User: The target is a DUF1413 domain-containing protein from Pseudomonadota.

Target sequence: MDASLLDRLRRHIEDRAPGEFHFPEVYGAGWKALPIGDRVRLGHAFLDAVRRGDLPGVEDTGRKADGGRIYRKIG

Starting nanobody, numbered sequentially along the chain: QWQLVESGGGLVQAGGSLRLSCTASGFTVSTVGMGWYRQTAGNEREWVAFISRSGKIYYADSVKGRFTISRDNAKNTVYLQMNSLKPEDTAVYYCAAILGFMPKVSWGQGTPVTVSS

All structures and changes in binding here come from prediction, not from measurement.

What does Ser52→His in the nanobody's CDR2 do?

Model: The variant ranks lower than the starting design, which remains the reference. Neither nanobody can be placed reliably on the target, so there are no contacts to explain why exchanging a small hydroxyl side chain for an imidazole ring is unfavorable.

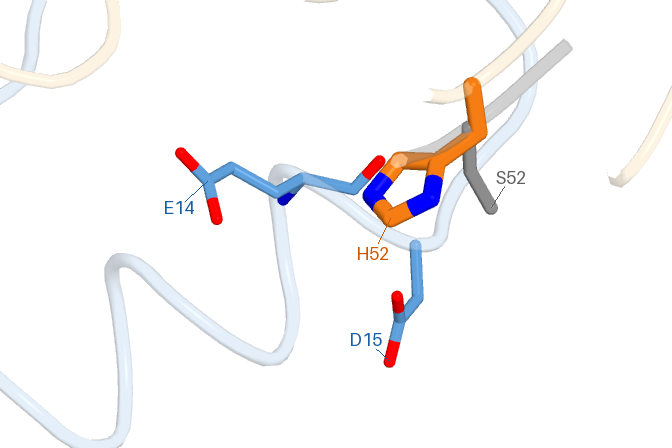
Binder mutation Ser52→His, with the old side chain in gray, the new one in orange, and target Glu14 and Asp15 in blue. The close-ups each come from a single predicted structure, whose polar contacts are dashed; the text counts only contacts that most of the models share.

User: How about Tyr58→His, also in CDR2?

Model: Predicted affinity is far higher, and this variant becomes the reference. With tyrosine, the nanobody has no well-defined position on the target. His58 hydrogen-bonds to the backbone of target Asp15, in a helix, and rests against Arg16 and Ala17 in the adjoining target loop. The shorter ring probably puts a nitrogen where it can reach that backbone while still fitting against the loop.

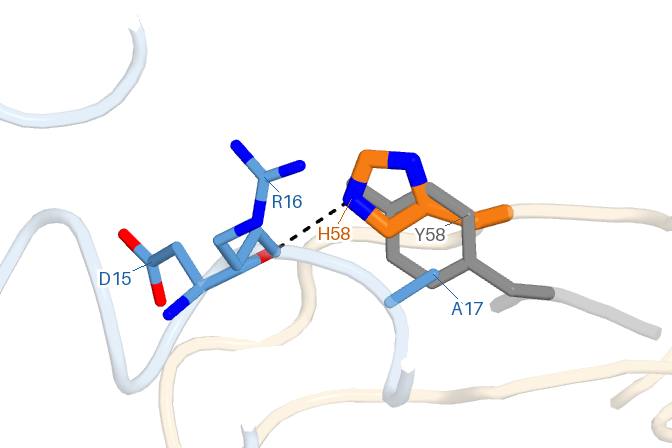
Binder mutation Tyr58→His with target Asp15, Arg16 and Ala17.

User: And His58→Val at the same position?

Model: It ranks far lower, so His58 stays. The bond to target Asp15 and the contacts with Arg16 and Ala17 give way to an uncertain binding mode. Valine's side chain cannot form hydrogen bonds and has no flat face, which suggests that being smaller than tyrosine is not enough.

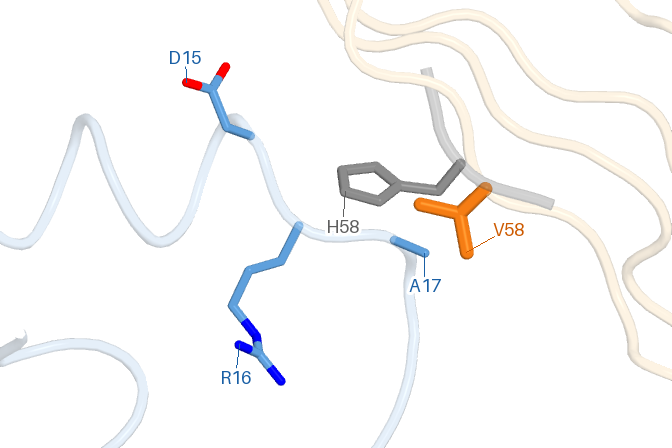
Binder mutation His58→Val beside target Asp15, Arg16 and Ala17.

User: What happens with Ser52→His now that His58 is present?

Model: Predicted affinity is much lower, and serine is kept. In the reference, binder Ser52 lies against target Asp15 and hydrogen-bonds to it, whereas the histidine variant has no dependable placement. A small hydroxyl suits a close approach to aspartate, and the ring may be too bulky for that space.

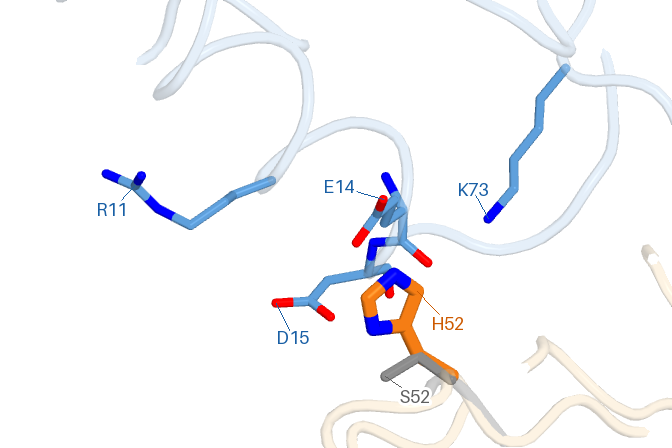
The binder's Ser52→His variant laid onto the reference pose, with target Arg11, Glu14, Asp15 and Lys73.

User: How does Ser52→Asn compare with the reference?

Model: It ranks far below it and is set aside. Serine's hydrogen bond to target Asp15 has no identifiable replacement, because the modelled complex becomes unreliable. Asparagine can form hydrogen bonds too, so the likely problem is the size or geometry of its amide.

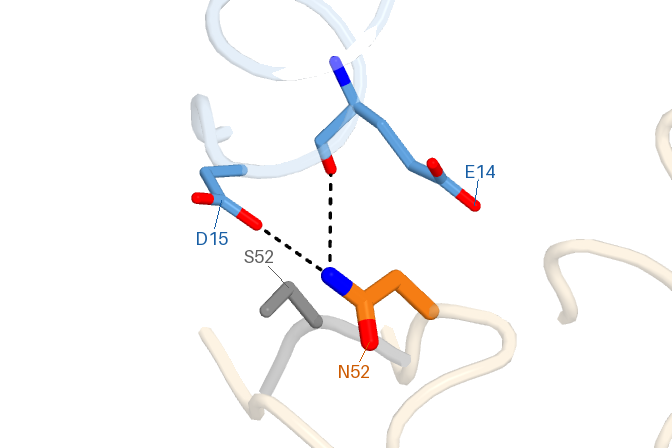
Binder mutation Ser52→Asn near target Glu14 and Asp15.

User: What about the neighboring CDR2 mutation Arg53→Gln?

Model: Predicted affinity is higher, and Gln53 joins His58 in the reference. Arg53 forms a salt bridge with Glu14 on the target helix, while Gln53 engages the same residue through a backbone hydrogen bond. Binder Ser52 also gains contact with target Glu14. The shorter, neutral side chain may let CDR2 settle better against the helix. A salt bridge is not automatically the better contact, since both charges must give up some of their water to form it.

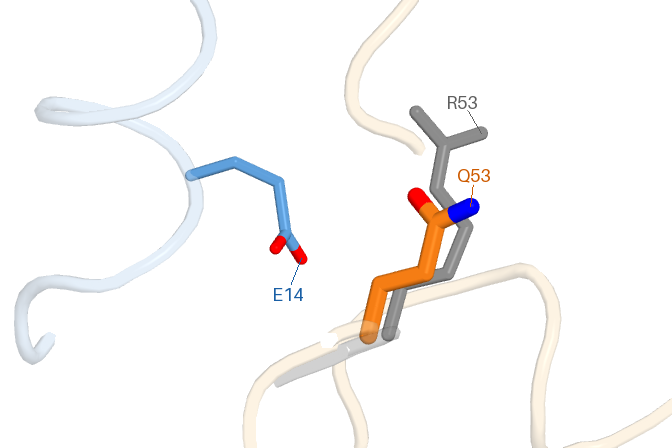
Binder mutation Arg53→Gln with target Glu14.

User: What does Ser52→Arg do on this background?

Model: This variant ranks much lower, leaving the reference unchanged. Ser52 touches target Glu14 and Asp15 and hydrogen-bonds to the latter, but with arginine no clear arrangement emerges. Although a positive charge looks complementary to those acidic residues, the long side chain probably cannot fit where serine sits.

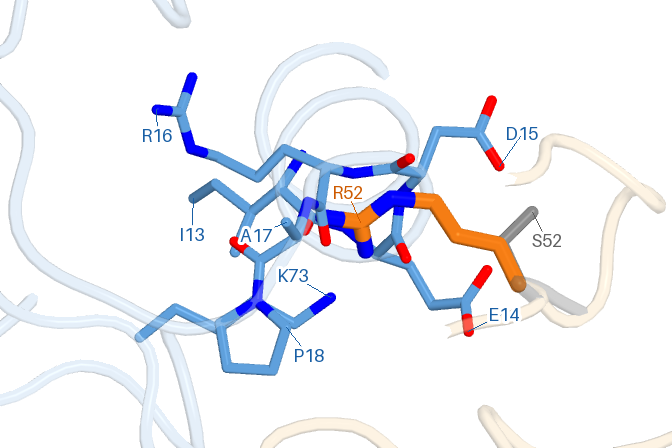
The binder's Ser52→Arg variant superimposed on the reference pose, with target Ile13 through Pro18 and Lys73.

User: In CDR3, what is the effect of Leu99→Trp?

Model: The variant ranks higher, so Trp99 is carried forward. Neither leucine nor the larger, aromatic tryptophan keeps a consistent contact with the target, so the contacts do not explain the gain. An effect on the shape of CDR3 is possible, but that is conjecture.

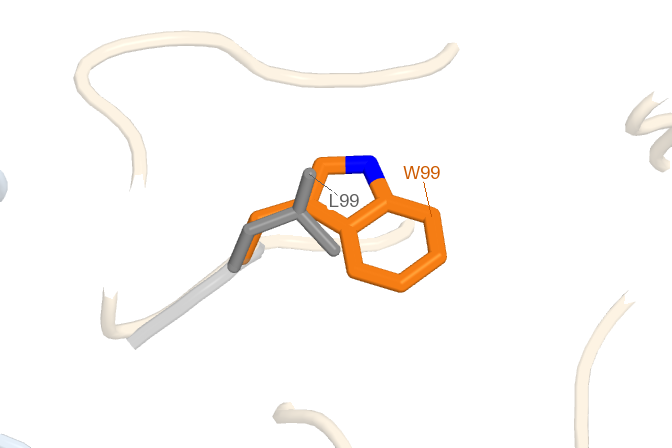
Binder mutation Leu99→Trp, with no target residue close enough to be drawn.

User: And Phe50→Met, in CDR2?

Model: Predicted affinity is far lower, and Phe50 stays. Its ring lies against the target loop at Arg16, Ala17 and Pro18. Methionine only grazes those residues, along with target Glu14 and Lys73. Elsewhere, binder Phe101 gains contact with target Arg10, while binder Val105 loses target Ile74. A broad, rigid ring seems to support this loop in a way that a flexible hydrophobic chain cannot.

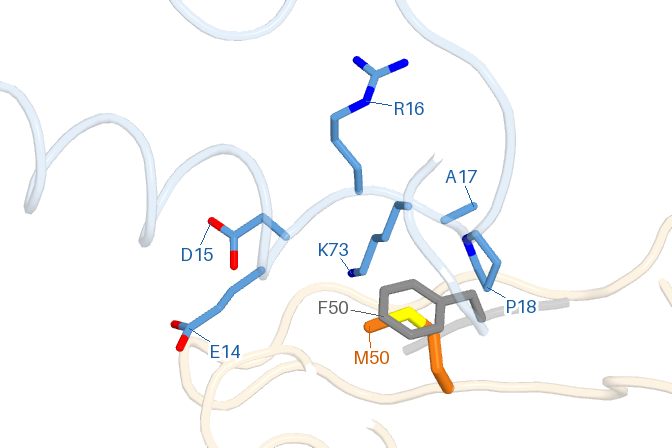
Binder mutation Phe50→Met with target Glu14 through Pro18 and Lys73.

User: How does Ser52→Tyr fare?

Model: It ranks far lower and is not kept. Serine's close, hydrogen-bonded contact with target Asp15 gives way to a complex with no trustworthy geometry. Tyrosine retains a hydroxyl but carries it at the far end of a ring. Like histidine, asparagine and arginine, it is larger than serine, which points to limited room here.

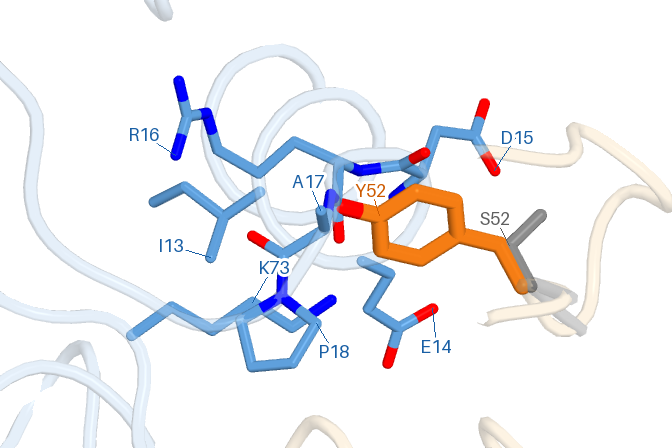
The binder's Ser52→Tyr variant laid onto the reference pose, with target Ile13 through Pro18 and Lys73.

User: What follows from Ile98→Gln in CDR3?

Model: Much lower predicted affinity, so the reference keeps Ile98. Isoleucine sits against Gly75 at the end of the target chain, while the glutamine variant cannot be positioned with any certainty. A plausible reason is that a polar amide is costly to bury where a nonpolar side chain fits.

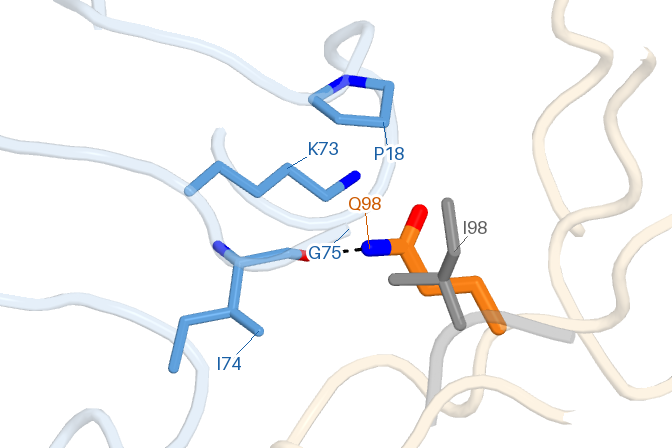
Binder mutation Ile98→Gln with target Pro18, Lys73, Ile74 and Gly75.

User: What about Pro103→Gly in the same loop?

Model: This one ranks higher and becomes the reference. Pro103 only brushes target Pro56 and Ile74, and Gly103 is similarly peripheral, adding a faint contact with target Gly57. The clearer changes are elsewhere. Binder Gly100 gains a backbone-to-backbone hydrogen bond with target Gly57, binder Gly33 in CDR1 gains a backbone hydrogen bond to target Glu14, and binder Ile98 now meets target Ile74. Binder Phe50 loses contact with target Ala17. Removing proline's constraint may let CDR3 adopt a better-fitting shape.

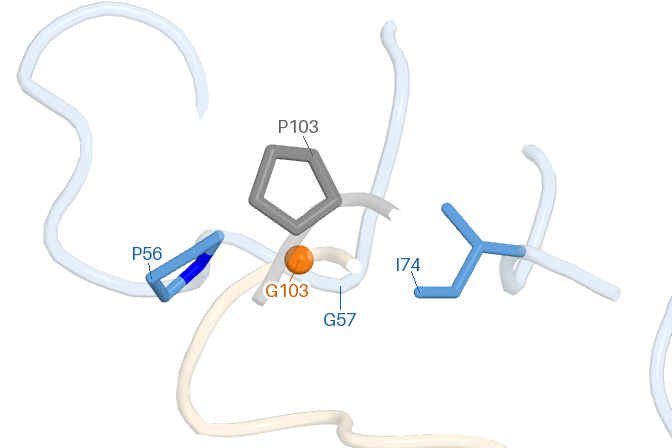
Binder mutation Pro103→Gly with target Pro56, Gly57 and Ile74.

User: How does Val105→Ser, further along CDR3, turn out?

Model: Predicted affinity is lower, and valine is retained. Val105 leans on target Ile74, whereas serine makes no lasting target contact. Binder Phe101 picks up target Arg10 and Glu14, and binder Trp107 reaches target Gly75, but binder Ser52 loses target Glu14. The added contacts apparently do not make up for the lost hydrophobic pairing.

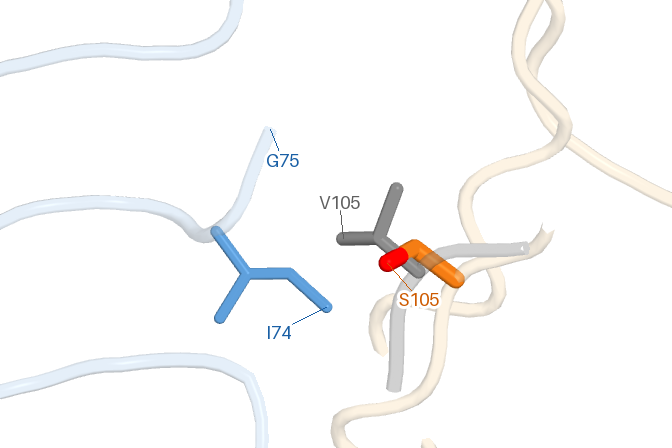
Binder mutation Val105→Ser beside target Ile74 and Gly75.

User: And Ile98→Pro?

Model: It ranks far below the reference, so Ile98 remains. Isoleucine contacts target Ile74, while proline meets Gly75 instead. Binder Tyr37 gains a hydrogen bond to the backbone of target Gly75, and binder Phe50 gains contacts with target Lys73 and Gly75, but the backbone bond between binder Gly100 and target Gly57 disappears. Proline is nonpolar, yet its ring restricts the backbone and may bend CDR3 out of its favored shape.

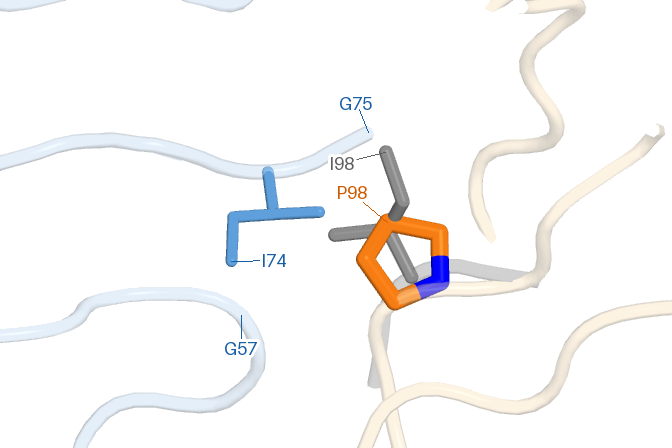
Binder mutation Ile98→Pro, with the old binder laid onto the new pose near target Gly57, Ile74 and Gly75.

User: What does Val105→Asn give?

Model: A lower rank, with no change to the reference. Asparagine rests against target Gly75 in place of Ile74, and binder Ile98 also loses its contact with target Ile74. Together with the serine result, this suggests that position 105 needs a nonpolar surface to match that isoleucine.

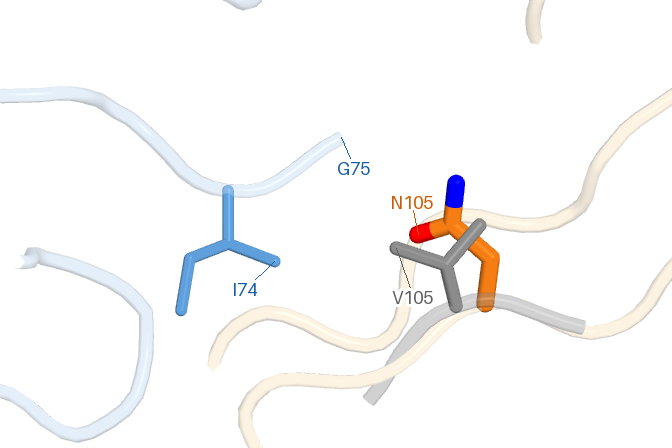
Binder mutation Val105→Asn with target Ile74 and Gly75.

User: What happens with Phe101→Val in CDR3?

Model: Predicted affinity is about the same, and the reference keeps Phe101. Both side chains make only glancing contact with target Pro56, so the aromatic ring appears to add little to this interface.

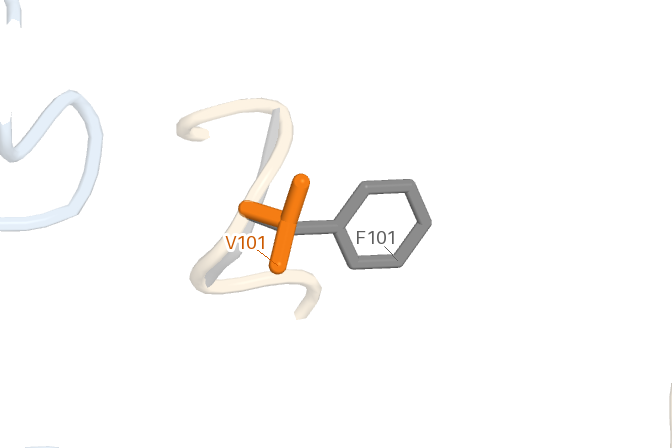
Binder mutation Phe101→Val, with no target residue near enough to be drawn.

User: How about Ile98→Leu?

Model: It ranks roughly level with the reference, which stays as it is. Leucine trades isoleucine's contact with target Ile74 for contacts with target Pro18 and Gly75. Set beside glutamine and proline, it suggests that this position needs a hydrophobic side chain that leaves the backbone free, with some latitude in branching.

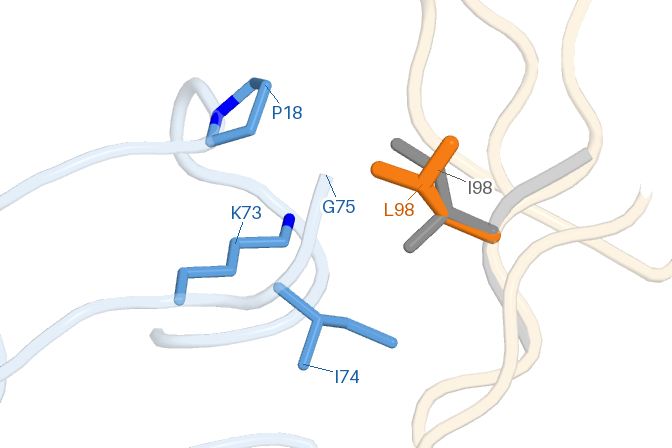
Binder mutation Ile98→Leu with target Pro18, Lys73, Ile74 and Gly75.

User: Which design ranks highest overall?

Model: The nanobody with Arg53→Gln + Tyr58→His + Leu99→Trp + Pro103→Gly. It ranks far above the start, and its interface is predicted with confidence.

Its sequence is: QWQLVESGGGLVQAGGSLRLSCTASGFTVSTVGMGWYRQTAGNEREWVAFISQSGKIHYADSVKGRFTISRDNAKNTVYLQMNSLKPEDTAVYYCAAIWGFMGKVSWGQGTPVTVSS

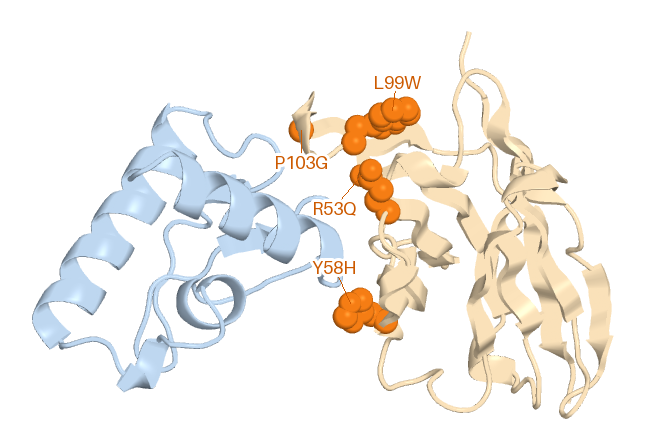
The whole final complex, with the target in pale blue, the binder in pale orange and the side chains that differ from the start as orange spheres.

User: What does this target want from a binder?

Model: The predictions favor compact polar residues against the target helix at Glu14 and Asp15. Binder Ser52, Ser54 and His58 hydrogen-bond to target Asp15, with binder Lys56 alongside, while binder Gly33 and Gln53 make backbone hydrogen bonds to target Glu14. The adjoining target loop, Arg16 to Pro18, is covered by the rings of binder Trp47, Phe50 and His58.

At the target's end, they favor aliphatic side chains at binder positions 98 and 105 against target Ile74, with binder Tyr37 against target Gly75. Glycine is preferred to proline at binder position 103, perhaps because it lets binder Gly100 pair with the backbone of target Gly57. Binder Trp99 helps without a clear contact, and position 101 tolerates valine.

In the binder, the predictions argue against enlarging Ser52, replacing the Phe50 ring with methionine, using tyrosine or valine at 58, placing polar side chains at 98 or 105, and putting proline at 98.